# Mutating a minibinder against a DUF4283 domain-containing protein

The target, a DUF4283 domain-containing protein from Juglandaceae (possibly one domain of it): MAQVWRLEGWVRFKELGDHQFLIEFQFLIDKNKVLSGRPWFFDRKLLTVQEVDDSDVLNSIQFKFEPFWVQLHNLPLAAMSEELGIQFGATLGHIIKVDADSDGSAWGRCLRVRVAIDIHKPLLRGRWLNFNGHHYWISFKY

The starting minibinder, 63 residues long: QRRFLARALPPDSPVQRSLRAYSPESEARAKERSRAIKEESAKKGKPEIVPVPDSLLVIDLDQ

Folding the sequences together gives this model.
């Protein structure tokens, strides 16, 4: 794991049992790098992570959501917008952000949204979009 | 604040099974199951997401 993360400093792991680990970083920049790159996989298992601080009780922490980047494919160009990204993201979970320019415009082959997804539910494969008298199947890639 | 708690989910969790089970054929089945609902909603104007139950839009994980 540490080699995959390409960290600047040391990282320490303490196994807590029940497939849980406390992980400590020398530098905050390394912690933030790992959090921004979620989801991570270890031994073919999804590694869910939660920030903890000094006020937390570890046994009370629940793992319900994990952030994913979701690619929205087959959007017509006129529908490539931050507003529509937010709407699609809300159907998937808790929207975090849309990869769009500062004016809310987006441009490319797909629209990317960052969404906190419920890890206890199956992933959606797509949704239908109505636009200008046409139906578009918007495919979701994770 | 340089710590996090991590948990490795079992491989059979629904999110992990969804990630591993993806194929163009499985997506095509989800598309087909939801097709009839989308036909009632076609409109001109601003883009509108069709309200389809999530159960029709997932890969069939249990047969």
């Amino acid at each position: 794991m540490a080699q995959v993360w390409r960290l600047e400093g040391w990282v320490r792991f303490k196994e807590l049992g029940d497939h849980q680990f406390l992980i400590e970083f020398q530098f905050l920049i390394d912690k933030n790098k790992v959090l921004s790159g979620r989801p991570w996989f270890f031994d073919r298992k999804l590694l869910t992570v939660q920030e903890v601080d000094d006020s937390d009780v570890l046994n009370s922490i629940q793992f319900k959501f994990e952030p994913f980047w979701v690619q929205l494919h087959n959007l017509p160009l006129a529908a490539m917008s931050e507003e529509l990204g937010i709407q699609f993201g809300a159907t998937l979970g808790h929207i975090i952000k849309v990869d769009a320019d500062s004016d809310g415009s987006a441009w490319g082959r797909c629209l990317r949204v960052r969404v906190a997804i419920d890890i206890h539910k199956p992933l959606l494969r797509g949704r239908w979009l109505n636009f200008n008298g046409h139906h578009y199947w918007i495919s979701f890639k994770y | 604040q340089r710590r996090f708690l991590a948990r490795a989910l079992p491989p059979d969790s629904p999110v992990q099974r969804s990630l591993r089970a993806y194929s163009p054929e499985s997506e095509a089945r989800a598309k087909e199951r939801s097709r009839a609902i989308k036909e009632e909603s076609a409109k001109k104007g601003k883009p509108e997401i069709v309200p389809v139950p999530d159960s029709l839009l997932v890969i069939d994980l249990d047969q």

The binder's strand, residues 3–8, pairs with target strands around Ile23 and Gln50. Its first helix lies against target Ile119 and Leu123, and its second against Trp128, His135 and Trp137. A long tail runs along target residues 122–130.

Each candidate mutates the working design, the best binder so far. All structures and outcomes are computed predictions, not measurements.

## Leu57→Tyr

Leu57→Tyr leaves predicted affinity about the same. This tail residue keeps its backbone hydrogen bond to target Arg125, and the ring adds contacts with Leu124, Gly126 and Trp128, to no evident benefit.

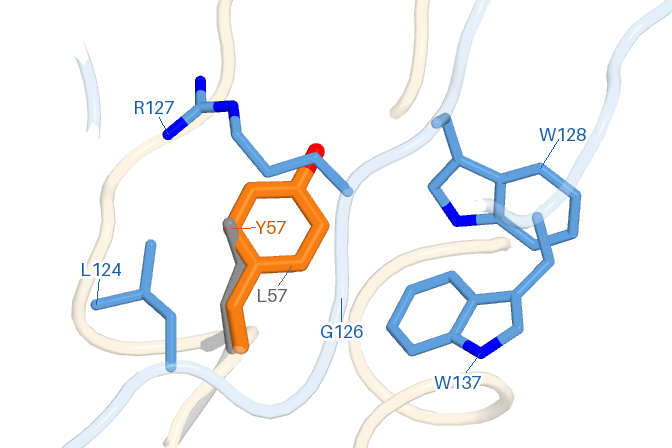
Leu57→Tyr, with the old side chain gray, the new one orange, and target residues including Arg127, Trp128 and Trp137 blue. In every panel, a dashed line is a polar contact in that particular model; only those that persist from model to model count as bonds in the text.

## Gly45→Gln

Gly45→Gln makes little difference in silico. The loop glycine only grazes target Phe131 and Asn132, and glutamine finds no lasting partner.

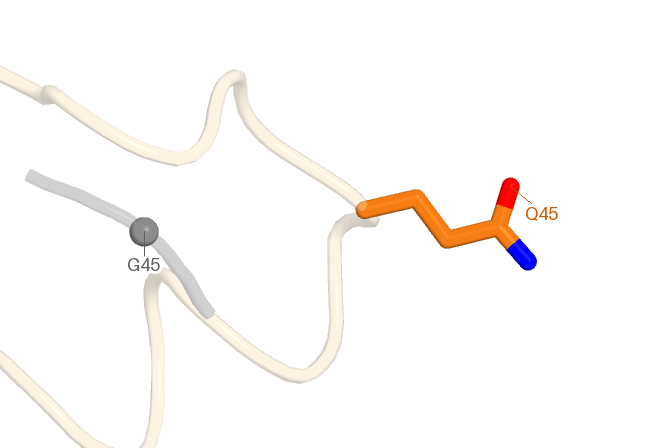
Gly45→Gln, with the old binder overlaid on the new pose and no target residue near enough to draw.

## Arg2→Ser and Val58→Met

With Arg2→Ser and Val58→Met, predicted affinity holds steady. Serine gives up a salt bridge to target Glu24 but keeps the backbone pairing with Phe25. In the tail, methionine covers target Pro122 and Leu124 as valine does.

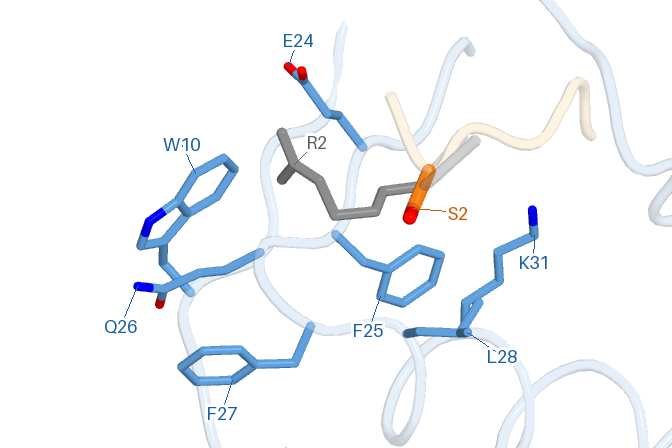
Arg2→Ser beside target Glu24, Phe25, Phe27 and Lys31.

## Leu19→Met

Leu19→Met roughly matches the working design in silico. Either hydrophobic side chain reaches from the first helix to target Phe41 and Leu123, and methionine's extra contact with Phe68 brings no clear gain.

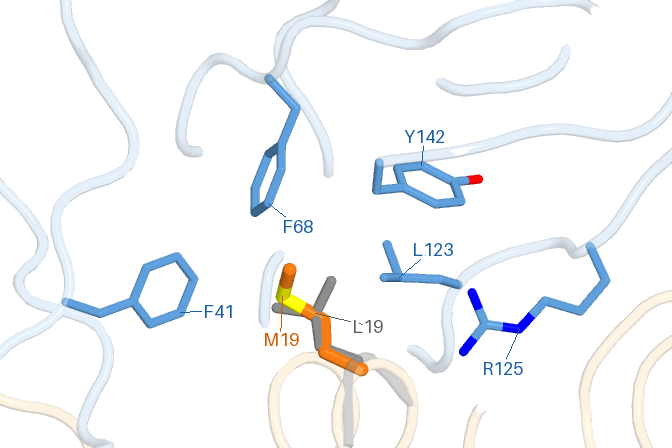
Leu19→Met among target Phe41, Phe68 and Leu123.

## Leu9→Phe

Predicted affinity hardly moves with Leu9→Phe. Just past the binder's strand, the ring trades side-chain contact with target Leu46 for Phe63 and His120, while the backbone bond to Leu46 persists.

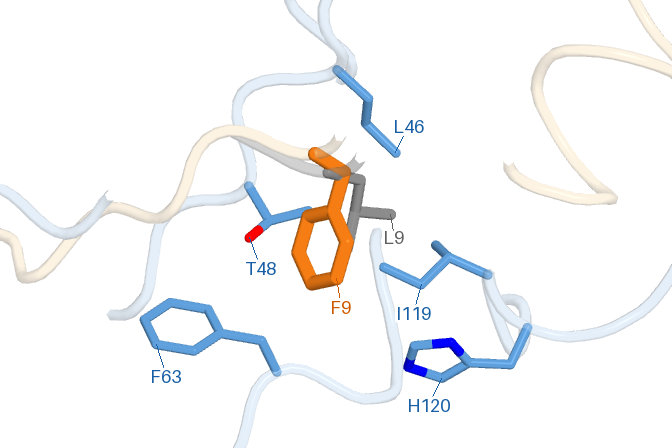
Leu9→Phe near target Leu46, Phe63, Ile119 and His120.

## Phe4→Ile and Arg7→Leu

Together, Phe4→Ile and Arg7→Leu are neutral in silico. The smaller isoleucine no longer reaches target Val34 and Leu35, while leucine retains arginine's contacts with target Gln20 and Phe63. Both keep the strand's backbone bonds, which may explain the tolerance.

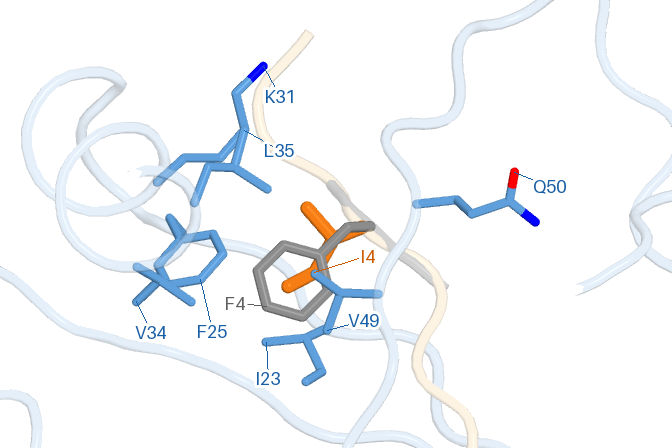
Phe4→Ile with target Ile23, Phe25, Val34 and Leu35.

## Phe4→Trp and Ala42→Leu

Combining Phe4→Trp with Ala42→Leu leaves predicted affinity level. Tryptophan occupies phenylalanine's largely hydrophobic site and also touches target Gln50 and Glu51. In the second helix, residue 42 shifts its contact from target His135 to Gly133.

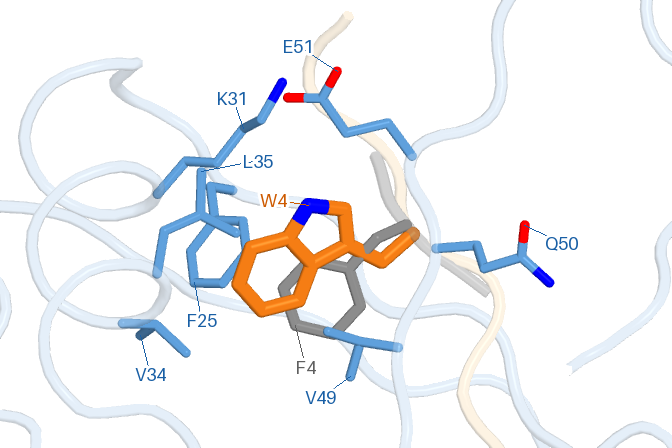
Phe4→Trp with target Phe25, Val34, Gln50 and Glu51.

## Ala42→Ser

With Ala42→Ser, predicted affinity increases, and this candidate replaces the start as the working design. Alanine rests against target His135, whereas serine only brushes it and Asn130. A small polar group may suit these polar neighbours, but the contacts do not clearly explain the gain.

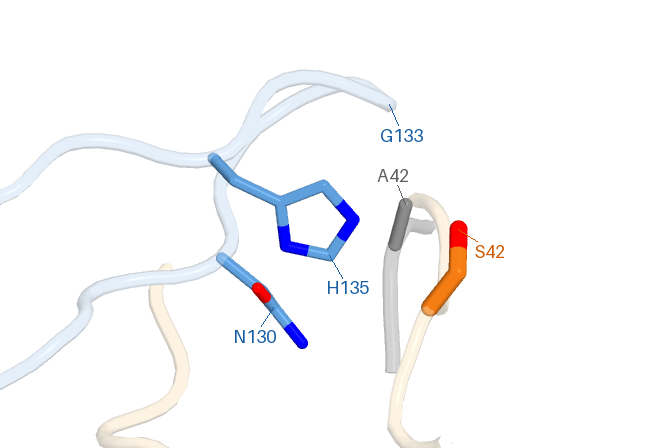
Ala42→Ser near target Asn130, Gly133 and His135.

## Phe4→Gly and Ser18→Asp

Phe4→Gly with Ser18→Asp performs much like the working design in silico. Glycine loses all of the ring's packing but keeps the backbone bond to target Ile23. In the first helix, aspartate preserves serine's hydrogen bonds to target Leu123 and Arg125.

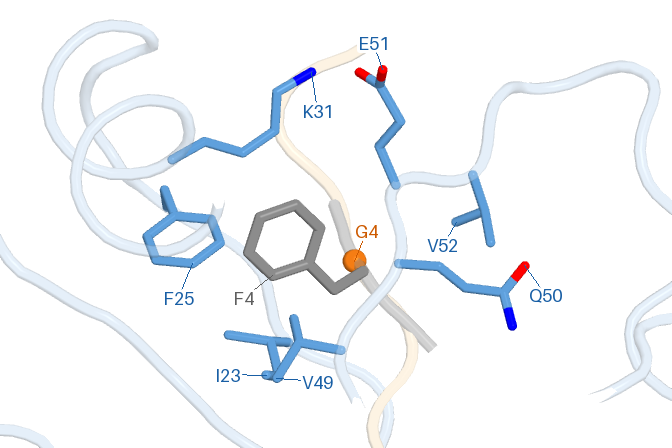
Phe4→Gly with target Ile23, Phe25, Lys31 and Val49.

## Gln1→Asp

Gln1→Asp has little effect on predicted affinity. The binder's first residue keeps its backbone bond to target Lys31 and now touches Asp53, though it brings a negative charge near the target's Asp54.

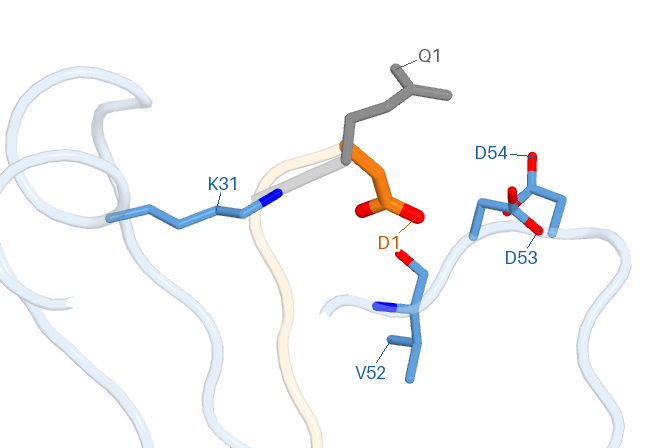
Gln1→Asp near target Lys31, Asp53 and Asp54.

## Ser18→Val

Ser18→Val underperforms in silico and is set aside. Serine hydrogen-bonds to the backbone of target Leu123, which valine's branched, nonpolar side chain cannot do. That loss is a plausible cause, but the modelled complex is too uncertain to show valine's contacts.

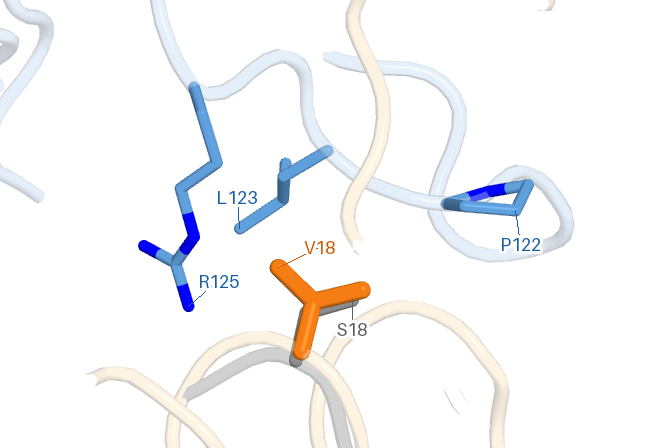
Ser18→Val with target Pro122, Leu123 and Arg125.

## Ser18→Asp

On its own, Ser18→Asp leaves predicted affinity essentially unchanged. Aspartate keeps the bond to the backbone of target Leu123 and adds contact with Pro122, suggesting that this position favors a small hydrogen-bonding side chain. Since the outcome is similar with or without Phe4→Gly, the binder's Phe4 ring appears dispensable here.

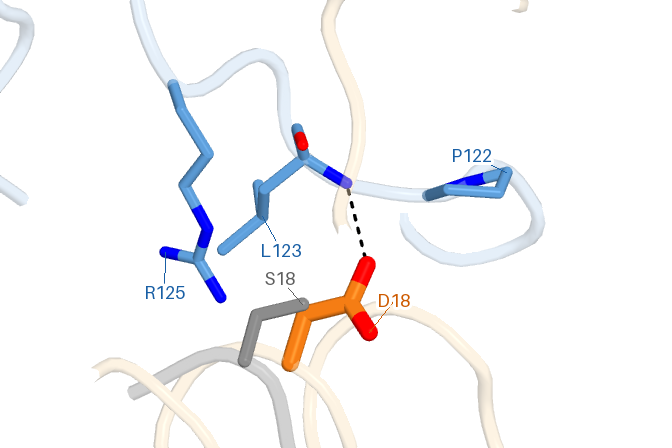
Ser18→Asp with target Pro122, Leu123 and Arg125.

## Lys38→Ala

Lys38→Ala outperforms the working design in silico and is carried forward alongside Ser42. This second-helix position stops packing against target His135, but keeps its backbone bond to that residue and its contact with Trp128. The binder's tail also adjusts, with Pro47 meeting target Leu129 and Val50 meeting target Asn130. Replacing a long, charged side chain with helix-favoring alanine may help the helix settle against the aromatic surface.

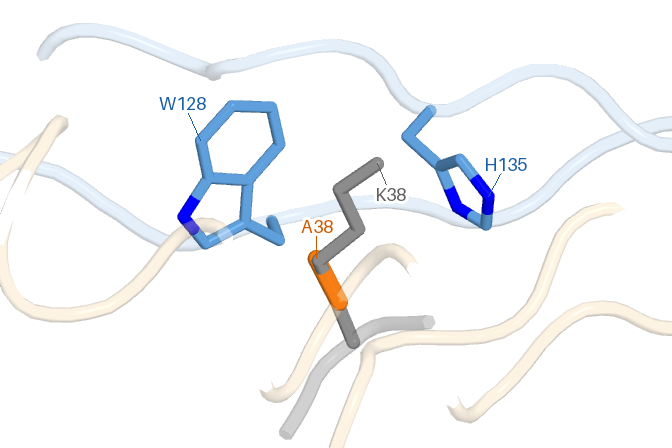
Lys38→Ala beside target Trp128 and His135.

## Arg2→Leu and Asp54→Asn

The pair Arg2→Leu and Asp54→Asn yields no clear change in predicted affinity. Leucine keeps the backbone pairing with target Phe25 but loses Gln26 and Phe27. In the tail, neutral asparagine replaces the salt bridge to target Arg127 with a hydrogen bond.

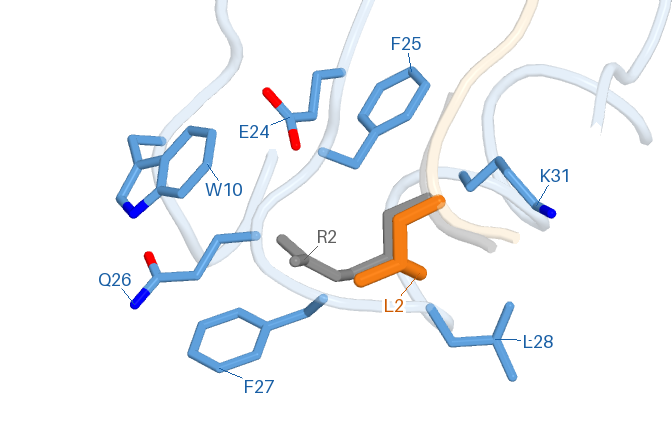
Arg2→Leu beside target Phe25, Gln26, Phe27 and Leu28.

## Glu48→Gly and Asp54→Gln

When Glu48→Gly accompanies Asp54→Gln, predicted affinity increases, and both enter the working design. Glycine retains the backbone pairing with target Asn130. Glutamine stays against target Leu124 but loses the salt bridge to Arg127. Backbone hydrogen bonds form from binder Lys46 to target Asn130 and from binder Val50 to target Arg127, while binder Ala38 loses its bond to His135. A more flexible, less acidic tail may fit more closely, but neither mutation can be credited alone.

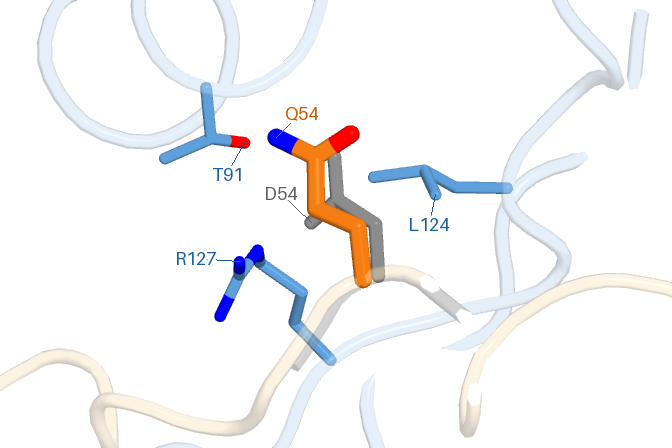
Asp54→Gln near target Thr91, Leu124 and Arg127.

## Val15→Ile and Leu19→Ile

Val15→Ile plus Leu19→Ile is about even with the working design in silico. The first helix still covers target Phe41, Ile119 and Leu123, and the larger residue 15 also reaches target Leu46 and Phe68. This hydrophobic patch seems to accept several similar shapes.

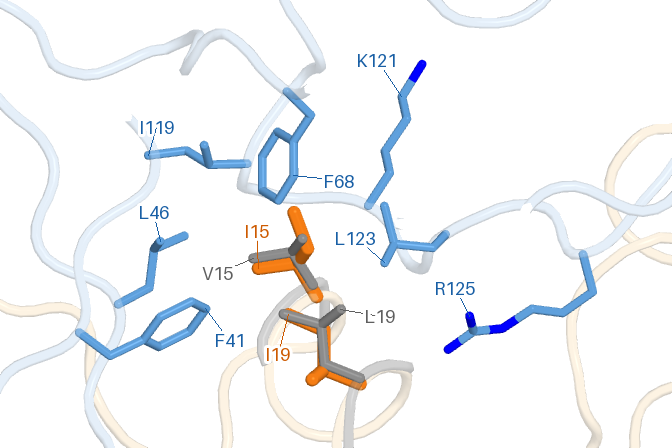
Val15→Ile and Leu19→Ile among target Phe41, Leu46, Phe68, Ile119 and Leu123.

## Ala30→Leu

After Ala30→Leu, predicted affinity stays much the same. From the second helix, alanine scarcely reaches target Arg125 and Trp137. Leucine is long enough to lie against Arg125, without apparent advantage.

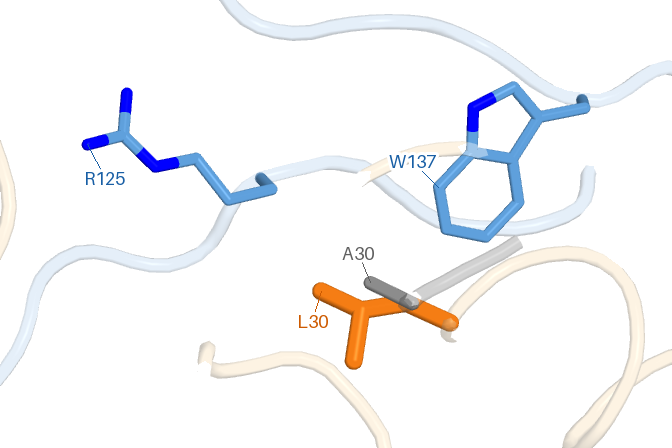
Ala30→Leu near target Arg125 and Trp137.

## The final design

The best design carries Lys38→Ala, Ala42→Ser, Glu48→Gly and Asp54→Gln. It far outperforms the start in silico, and its interface is predicted with confidence.

Its sequence: QRRFLARALPPDSPVQRSLRAYSPESEARAKERSRAIAEESSKKGKPGIVPVPQSLLVIDLDQ

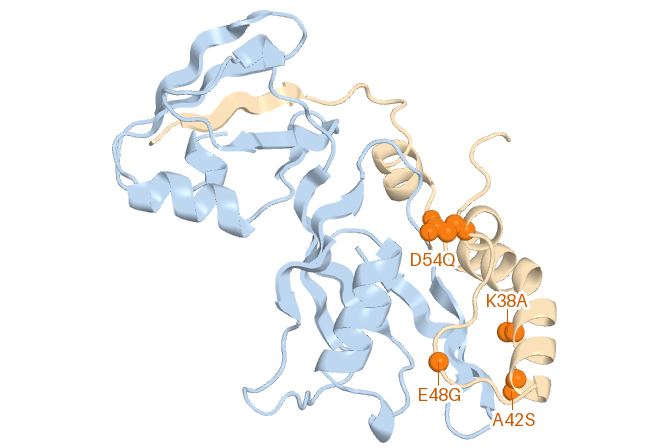
The final complex, with the target pale blue, the binder pale orange and the side chains that differ from the start as orange spheres.

## What this target wants from a binder

The predictions favor a binder anchored by backbone hydrogen bonds, from residues 2–9 to the target's strands and from the tail to target residues 125–130. Hydrophobic side chains at binder positions 9, 15 and 19 cover the patch around target Ile119 and Leu123. Binder Glu27 and Ser34 hydrogen-bond to target Trp137 and Trp128, respectively, though no candidate tests their importance.

At binder position 18, the predictions favor a small side chain that can bond to the backbone of target Leu123: serine or aspartate serves, and valine is best avoided. Facing target Trp128 and His135, they favor alanine at 38 and serine at 42. In the tail, they prefer Gly48 with Gln54 to the two acidic residues, even at the cost of a salt bridge.

Bulk added just to make contacts is unpromising: larger side chains at binder positions 4, 9, 15, 30 and 57 touch more of the target, yet none of those candidates increases predicted affinity.